# Designing a minibinder for a carboxymuconolactone decarboxylase-like protein

The target is a carboxymuconolactone decarboxylase-like domain-containing protein.

Target sequence: MTARTQLLDREVGKALSALSAAAKKGLGDPVLAELVMIRASQLNHCAFCLDMHLALARKNGEGEERLGLLAAWEEAADLYDGRERAALALTEAMTVLTEGFVPDEVYEEAAVHFDDGELAHLIGLITVINSWNRLMVSRRVPPGGYTP

Starting binder: DRERRRRRNQALLNDLILASLYFLSQLPDVDVDEFEDAVDDAEDLDDDEYLEAIRETFLALAERARARGDSNADVAVRHFRHYYNRVRRLMQQ

The two are predicted to dock like this:
């Protein structure tokens, strides 16, 4: 896969970096943030982002069982608490948006587990990781951390 | 030819800059404006000097984050080094 070369990304990248920092700080839950970013990256098939967030999650102590089963979390629900499951459901709805939009029951369940400020930052985090996924995939940026 | 190589090196350096912005976005207290300013200041250097300026700036910012206790800094540096080394090798082809 060959990386693409359009330069207009630097200002966009800077803006996305600022949104990422704001969303992560405002959510205040780095374990959950990595699960959200991994799941979105899986759904968007972004190897660059997925490689990075798997490494970050492992550095922060995330277990291989939870990481390995995350792509099938609905069938492995006992591995994730209610707050995590609500965030994962919202991540899926907001990422595969045109297949169901954001159903009321998904949004309402998130509102049970996240106060208004947390929910706003969770939505911001899902938005920014989806934006990064699209930027990296459209430019064919390869994963950087893989070593055979 | 020289123009084709220059365009290719420019593309590789821009990919490294984009990846660097992504890695720095995982370090919430890092000022990405500082990275962008240093990259802008260095962009007229030759390709090897520009590459080195990107590396020096990234590593300095990541080290400050690590010194402040950001546990993500070591992961960001590891990923940056993989990308930096890839770009450097491809520029030398």
């Amino acid at each position: 896969m060959t990386a693409r070369t359009q330069l207009l990304d630097r200002e966009v990248g800077k803006a996305l970096s600022a949104l990422s920092a704001a969303a992560k700080k405002g959510l205040g839950d780095p374990v959950l943030a990595e699960l959200v970013m991994i799941r979105a990256s899986q759904l968007n098939h972004c190897a660059f982002c997925l490689d990075m967030h798997l490494a970050l999650a492992r550095k922060n102590g995330e277990g291989e069982e939870r990481l390995g089963l995350l792509a099938a979390w609905e069938e492995a629900a006992d591995l994730y608490d209610g707050r995590e499951r609500a965030a994962l459901a919202l991540t899926e709805a907001m990422t595969v948006l045109t297949e169901g939009f954001v159903p009321d029951e998904v949004y309402e369940e998130a509102a049970v587990h996240f106060d208004d400020g947390e929910l706003a930052h969770l939505i911001g985090l899902i938005t920014v990781i989806n934006s990064w996924n699209r930027l990296m995939v459209s430019r064919r940026v390869p994963p950087g951390g893989y070593t055979p | 030819d020289r123009e084709r190589r220059r365009r290719r090196n420019q593309a590789l350096l821009n990919d490294l800059i984009l990846a660097s912005l992504y890695f720095l976005s995982q370090l919430p207290d890092v000022d990405v404006d500082e990275f962008e300013d240093a990259v802008d200041d260095a962009e007229d250097l030759d390709d090897d000097e520009y590459l080195e300026a990107i590396r020096e700036t990234f590593l300095a910012l990541a080290e400050r984050a690590r010194a402040r206790g950001d546990s993500n800094a070591d992961v960001a540096v590891r990923h940056f080094r993989h990308y930096y080394n890839r770009v450097r090798r491809l520029m030398q082809q």

All structures and binding effects here are model predictions, and experiments might show otherwise.

## 1. P28D

P28D is predicted to be advantageous. The binder's loop residue Pro28 only grazes target Ala21, and aspartate makes no lasting contact. Elsewhere, binder Tyr50 and Asp74 lose their bonds to target Arg10 and Lys59, so the contacts do not explain the gain. This variant becomes the running best.

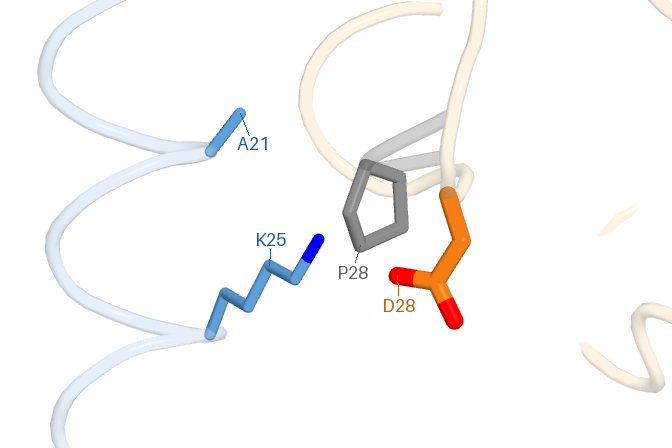
P28D near target Ala21 and Lys25, with the old side chain in gray, the new one in orange and target residues in blue. Only one of the repeated predictions is pictured each time, with dashes for its possible hydrogen bonds; the text follows the consensus of the predictions, so the two can differ.

## 2. Q10L

The prediction for Q10L is that it is tolerated. In binder helix 1, Gln10 rests against target Leu7. Leucine gives up that contact, while binder Leu18 picks up target Leu135. The glutamine's contact appears dispensable, and the running best is unchanged.

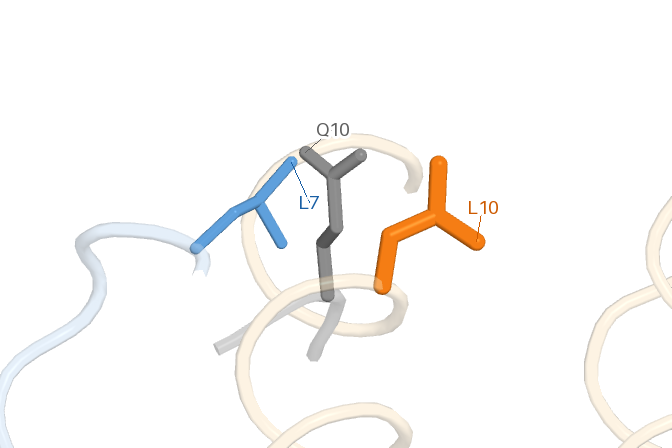
Q10L beside target Leu7.

## 3. N14Q/L18N/Q26N

Together, N14Q/L18N/Q26N are predicted to be damaging. All lie in binder helix 1. Gln14 trades packing on target Leu7 for packing on Arg10 and a hydrogen bond to the Leu8 backbone. Asn26 keeps most of the glutamine's contacts with target Lys24, Met52 and Leu56. Asn18, however, loses the leucine's hydrophobic packing on target Leu8, Trp132 and Met136. That is a plausible cause, though it is not isolated. The edits are dropped.

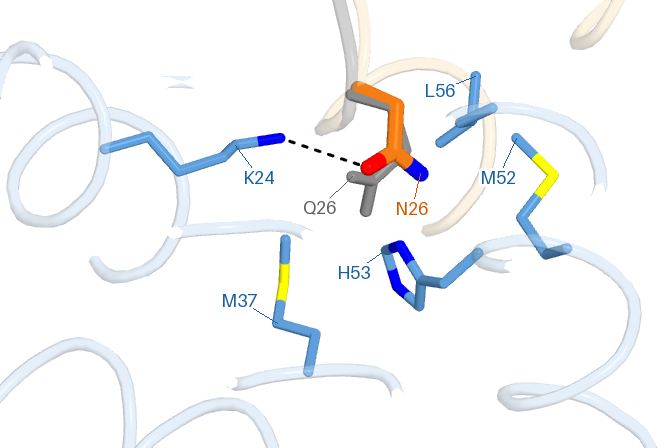
Q26N with target Lys24, Met37, Met52, His53 and Leu56.

## 4. Q10A/Y22Q/S25G

Q10A/Y22Q/S25G, again in helix 1, is predicted to be advantageous. Binder Ala10 only brushes target Leu7. Gln22 gives up the tyrosine's contacts with target Cys49 and His53 but still lies against Phe48, Met52, Trp132 and Met136. Gly25 replaces packing on target Ser17 with backbone hydrogen bonds to Ser17 and Ala21, and binder Asp29 gains a salt bridge to target Lys25.

Smaller side chains may let the helix sit closer, but no single edit can take the credit. All three are carried forward.

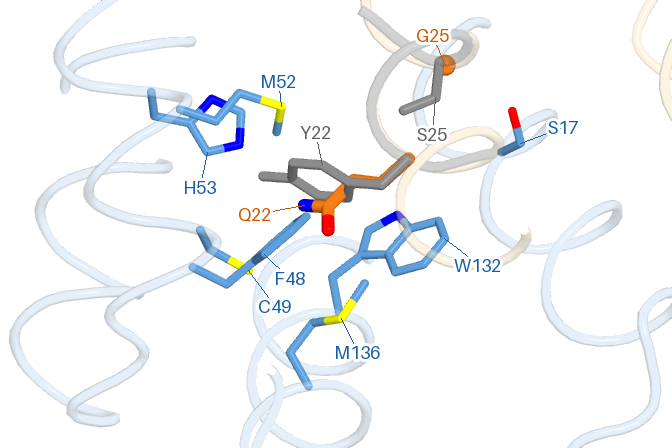
Y22Q/S25G with target Ser17, Phe48, Cys49, Met52, His53, Trp132 and Met136.

## 5. L18A

L18A is predicted to be severely damaging. Leucine and alanine both touch target Leu8, although neighboring binder Leu21 loses its packing on target Lys14. The small change in contacts hardly accounts for so large an effect; a methyl group probably leaves this site underfilled. Leu18 stays.

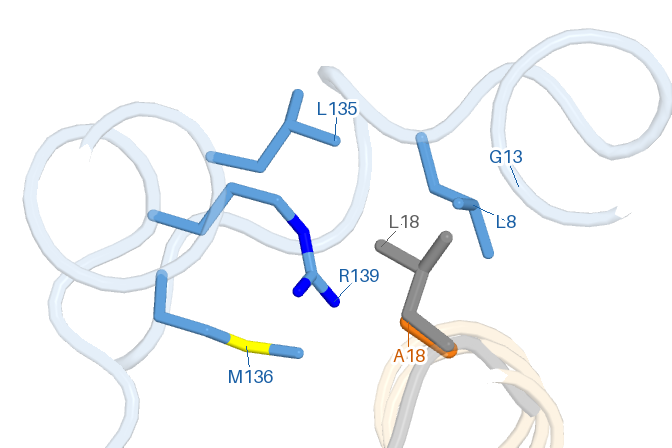
L18A with target Leu8, Gly13, Leu135, Met136 and Arg139.

## 6. H82E

In binder helix 4, H82E is predicted to be tolerated. Histidine lies against target Gly145, and glutamate against both Gly144 and Gly145. Glycines offer only backbone to lean on, which may explain the indifference to charge. The running best keeps histidine.

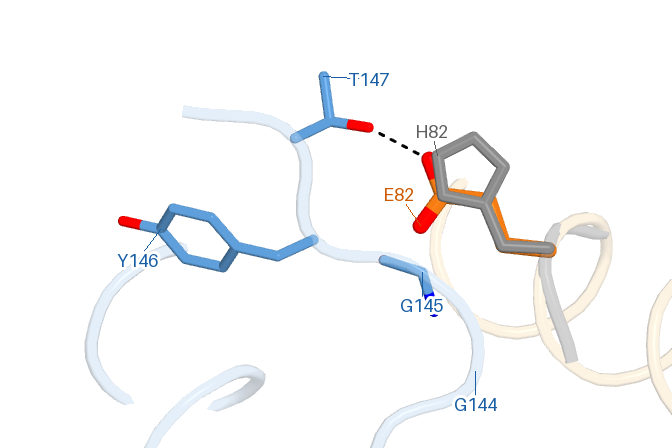
H82E beside target Gly144, Gly145, Tyr146 and Thr147.

## 7. R86E

A damaging effect is predicted for R86E. Arg86, in binder helix 4, packs against target Pro142, whereas glutamate leaves the proline and only grazes Met1. Binder Asn14 also loses its hydrogen bond to the target's Leu8 backbone. Arginine's long chain may suit the proline ring better, though the charge reversal could also matter. Arg86 is retained.

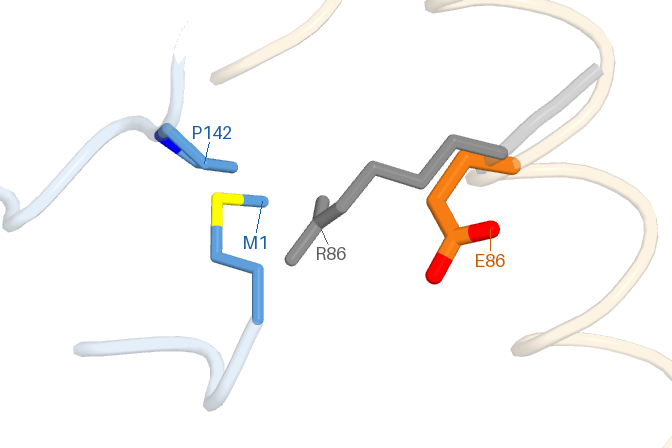
R86E with target Met1 and Pro142.

## 8. Q22E

Q22E is predicted to be damaging. Binder Glu22 touches the same target residues as glutamine: Phe48, Met52, Trp132 and Met136. Since the shapes are nearly identical, the likely cost is burying a negative charge among hydrophobic groups, which neither glutamine nor the original tyrosine requires. Gln22 stays.

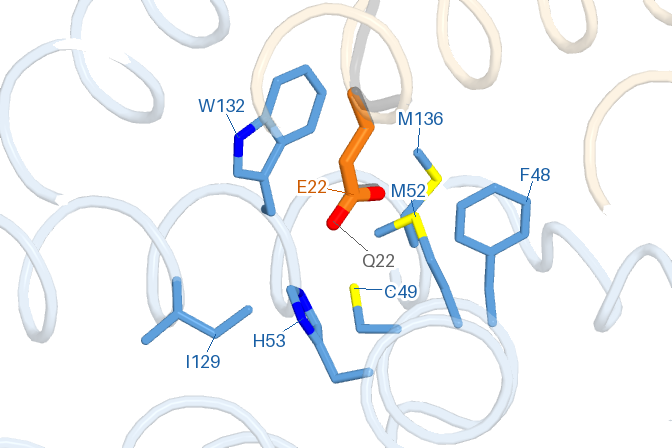
Q22E among target Phe48, Cys49, Met52, His53, Ile129, Trp132 and Met136.

## 9. L21W

Predictions rate L21W as tolerated. In binder helix 1, tryptophan keeps the leucine's packing on target Gly13 and Lys14 and its backbone hydrogen bond to Ser17, and also packs on that serine. Binder Glu36 switches its salt bridge from target Arg10 to Lys14. There seems to be room for a larger side chain but no net reward, so Leu21 remains.

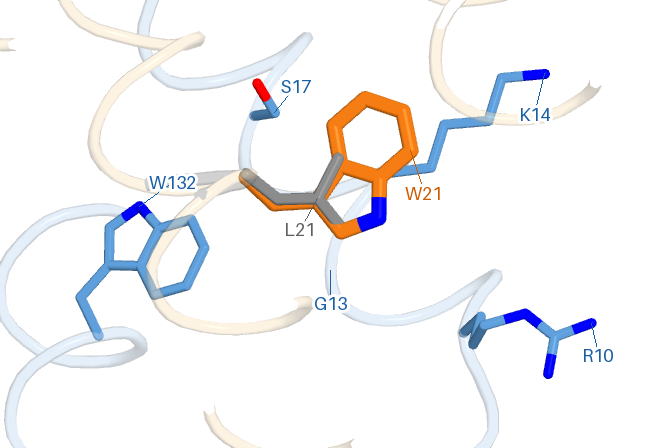
L21W with target Arg10, Gly13, Lys14, Ser17 and Trp132.

## 10. L18H

L18H is predicted to be advantageous. Where binder Leu18 packs on target Leu8, histidine also reaches Arg10 and Leu135 and hydrogen bonds to the Asp9 backbone. Binder Asp15 now packs on target Arg139 as well. The ring seems to supply both the bulk that alanine and asparagine lack and a polar group that leucine cannot offer. His18 joins the running best.

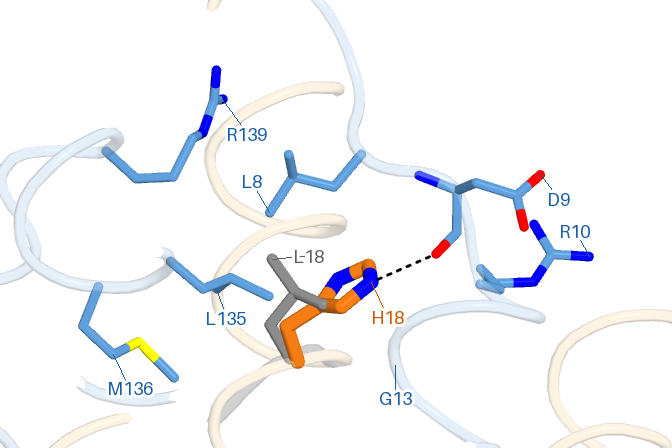
L18H with target Leu8, Asp9, Arg10, Gly13, Leu135, Met136 and Arg139.

## 11. N14L/D15Y/H18F

The helix 1 variant N14L/D15Y/H18F is predicted to be strongly damaging. Binder Leu14 packs on target Leu8 but cannot keep the asparagine's hydrogen bond to its backbone. Tyr15 touches target Ala3 and Val141 but forfeits the salt bridge to Arg139. Phe18 packs on target Leu8, Leu135 and Met136 without bonding to Asp9.

Greasy contacts apparently do not replace these polar ones, though the share of each edit is unknown. None is kept.

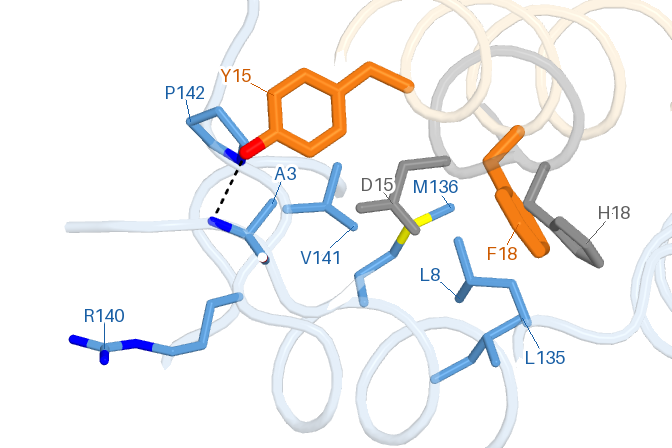
D15Y/H18F with target Ala3, Leu8, Leu135, Met136, Arg140, Val141 and Pro142.

## 12. A11G/A19T/L27F

For A11G/A19T/L27F, the predicted effect is damaging. In binder helix 1, Gly11 loses the alanine's packing on target Thr5. Thr19 keeps target Phe48 and adds Met136, but binder Gln22 and Phe23 lose touch with Phe48. In the following loop, Leu27 just skims target Ala21 and phenylalanine finds no stable partner.

Glycine may weaken the helix, and branched threonine may crowd its neighbors. The variant cannot separate these effects and is set aside.

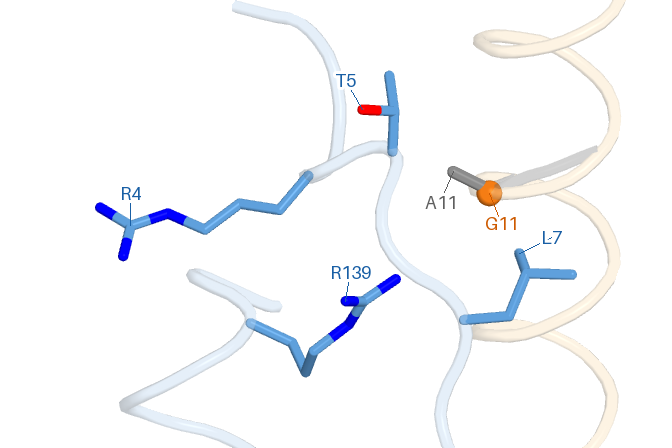
A11G with target Arg4, Thr5, Leu7 and Arg139.

## 13. D15A/A19F

D15A/A19F is predicted to be highly damaging. Binder Ala15 touches target Thr5 but loses the salt bridge to Arg139. Phe19 extends beyond target Phe48 to Met136 and Val141, while binder Asn14, His18 and Leu21 lose packing on target Leu7, Leu135 and Ser17, respectively. The lost charge pair, a bulky ring displacing the helix, or both could be responsible. The running best stands.

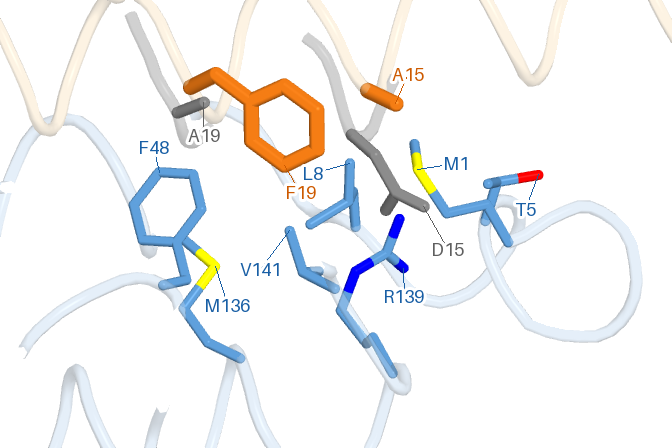
D15A/A19F with target Met1, Thr5, Leu8, Phe48, Met136, Arg139 and Val141.

## 14. A10F/V75L/Y83A

Combined, A10F/V75L/Y83A are predicted to be damaging. Binder Phe10, like alanine, only brushes target Leu7. In helix 4, Leu75 meets the same target residues as valine: Ala55, Leu56 and Lys59. Ala83 loses the tyrosine's packing on target Phe48, Val141, Pro143 and Gly144, along with its hydrogen bond to the Pro142 backbone. Removing the tyrosine is the likeliest cause, although it is not tested alone. The edits are discarded.

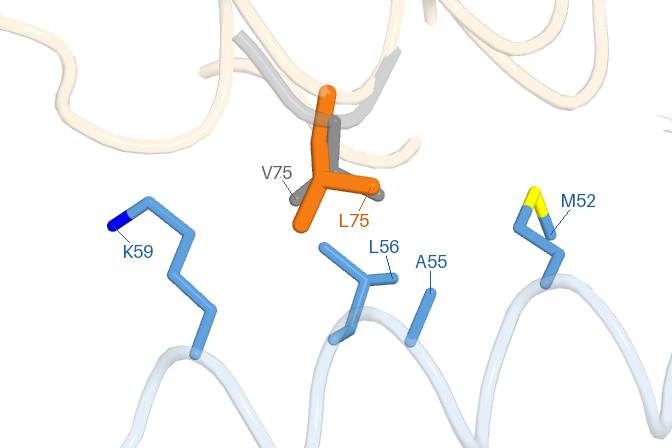
V75L with target Met52, Ala55, Leu56 and Lys59.

## 15. E43D

E43D is predicted to be tolerated. From binder helix 2, either acid forms a salt bridge with target Arg10, suggesting that the exact side-chain length matters little. The running best keeps Glu43.

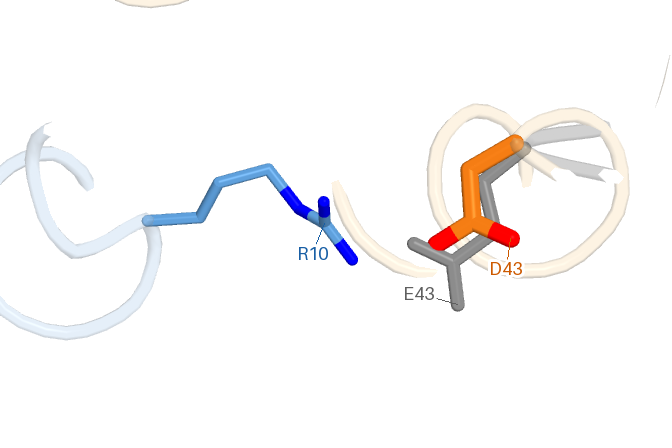
E43D beside target Arg10.

## 16. H79K/H82Y

In binder helix 4, H79K/H82Y is predicted to be advantageous. His79 hydrogen bonds to target Asp51 and packs on Met52; lysine instead forms a salt bridge with Asp51 and hydrogen bonds to the Gly144 backbone. Tyr82 lies on target Gly144 and Gly145, as histidine does. Binder Asp74 regains its salt bridge to target Lys59, while Tyr83 loses contact with Val141.

The lysine's charge pairing is an appealing explanation, but the tyrosine may contribute too. Both edits are kept.

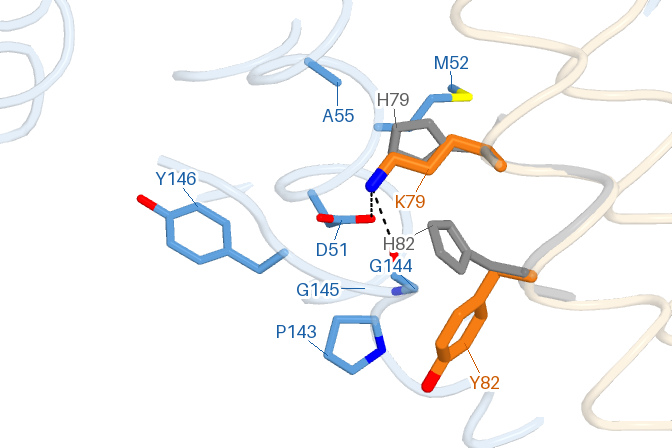
H79K/H82Y with target Asp51, Met52, Ala55, Pro143, Gly144, Gly145 and Tyr146.

## What this target wants from a binder

The best design overall carries Q10A/L18H/Y22Q/S25G/P28D/H79K/H82Y. It is predicted to be a large improvement on the start, with a confidently modelled interface.

Final binder: DRERRRRRNAALLNDLIHASLQFLGQLDDVDVDEFEDAVDDAEDLDDDEYLEAIRETFLALAERARARGDSNADVAVRKFRYYYNRVRRLMQQ

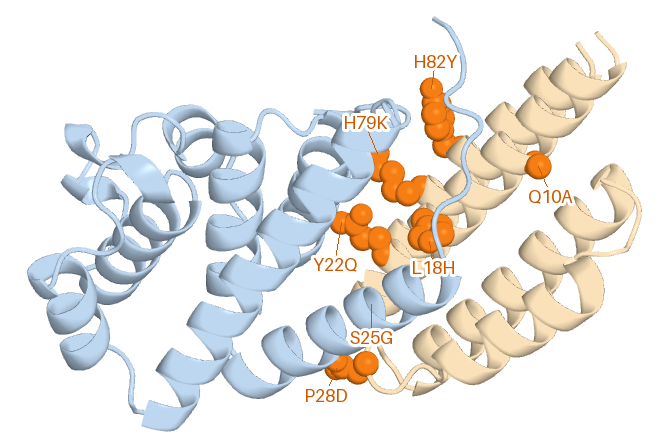
The final complex, with the target in pale blue, the binder in pale orange and side chains that differ from the start as orange spheres.

Binder helix 1 carries much of the interface. The predictions favor histidine at 18, where it both packs and bonds to target backbone, and an uncharged residue at 22, which joins Phe23 against target Phe48 and Met52. Evidence from combined edits also favors Asn14 for the target's Leu8 backbone, Asp15 for its Arg139, alanines at 11 and 19, and glycine at 25.

Binder helix 2 presents acids at 33, 36, 40 and 43 to target Lys14 and Arg10, and Asp28 is favored in the preceding loop for unclear reasons. In helix 4, the predictions favor Lys79 facing target Asp51, introduced together with Tyr82, and keeping Tyr83 and Arg86 against the target loop around Pro142.

They disfavor alanine at binder position 18, glutamate at 22 or 86, and variants that trade the polar contacts of 14, 15 and 18 for hydrophobic ones. Positions 21, 43 and 82 appear to allow more freedom.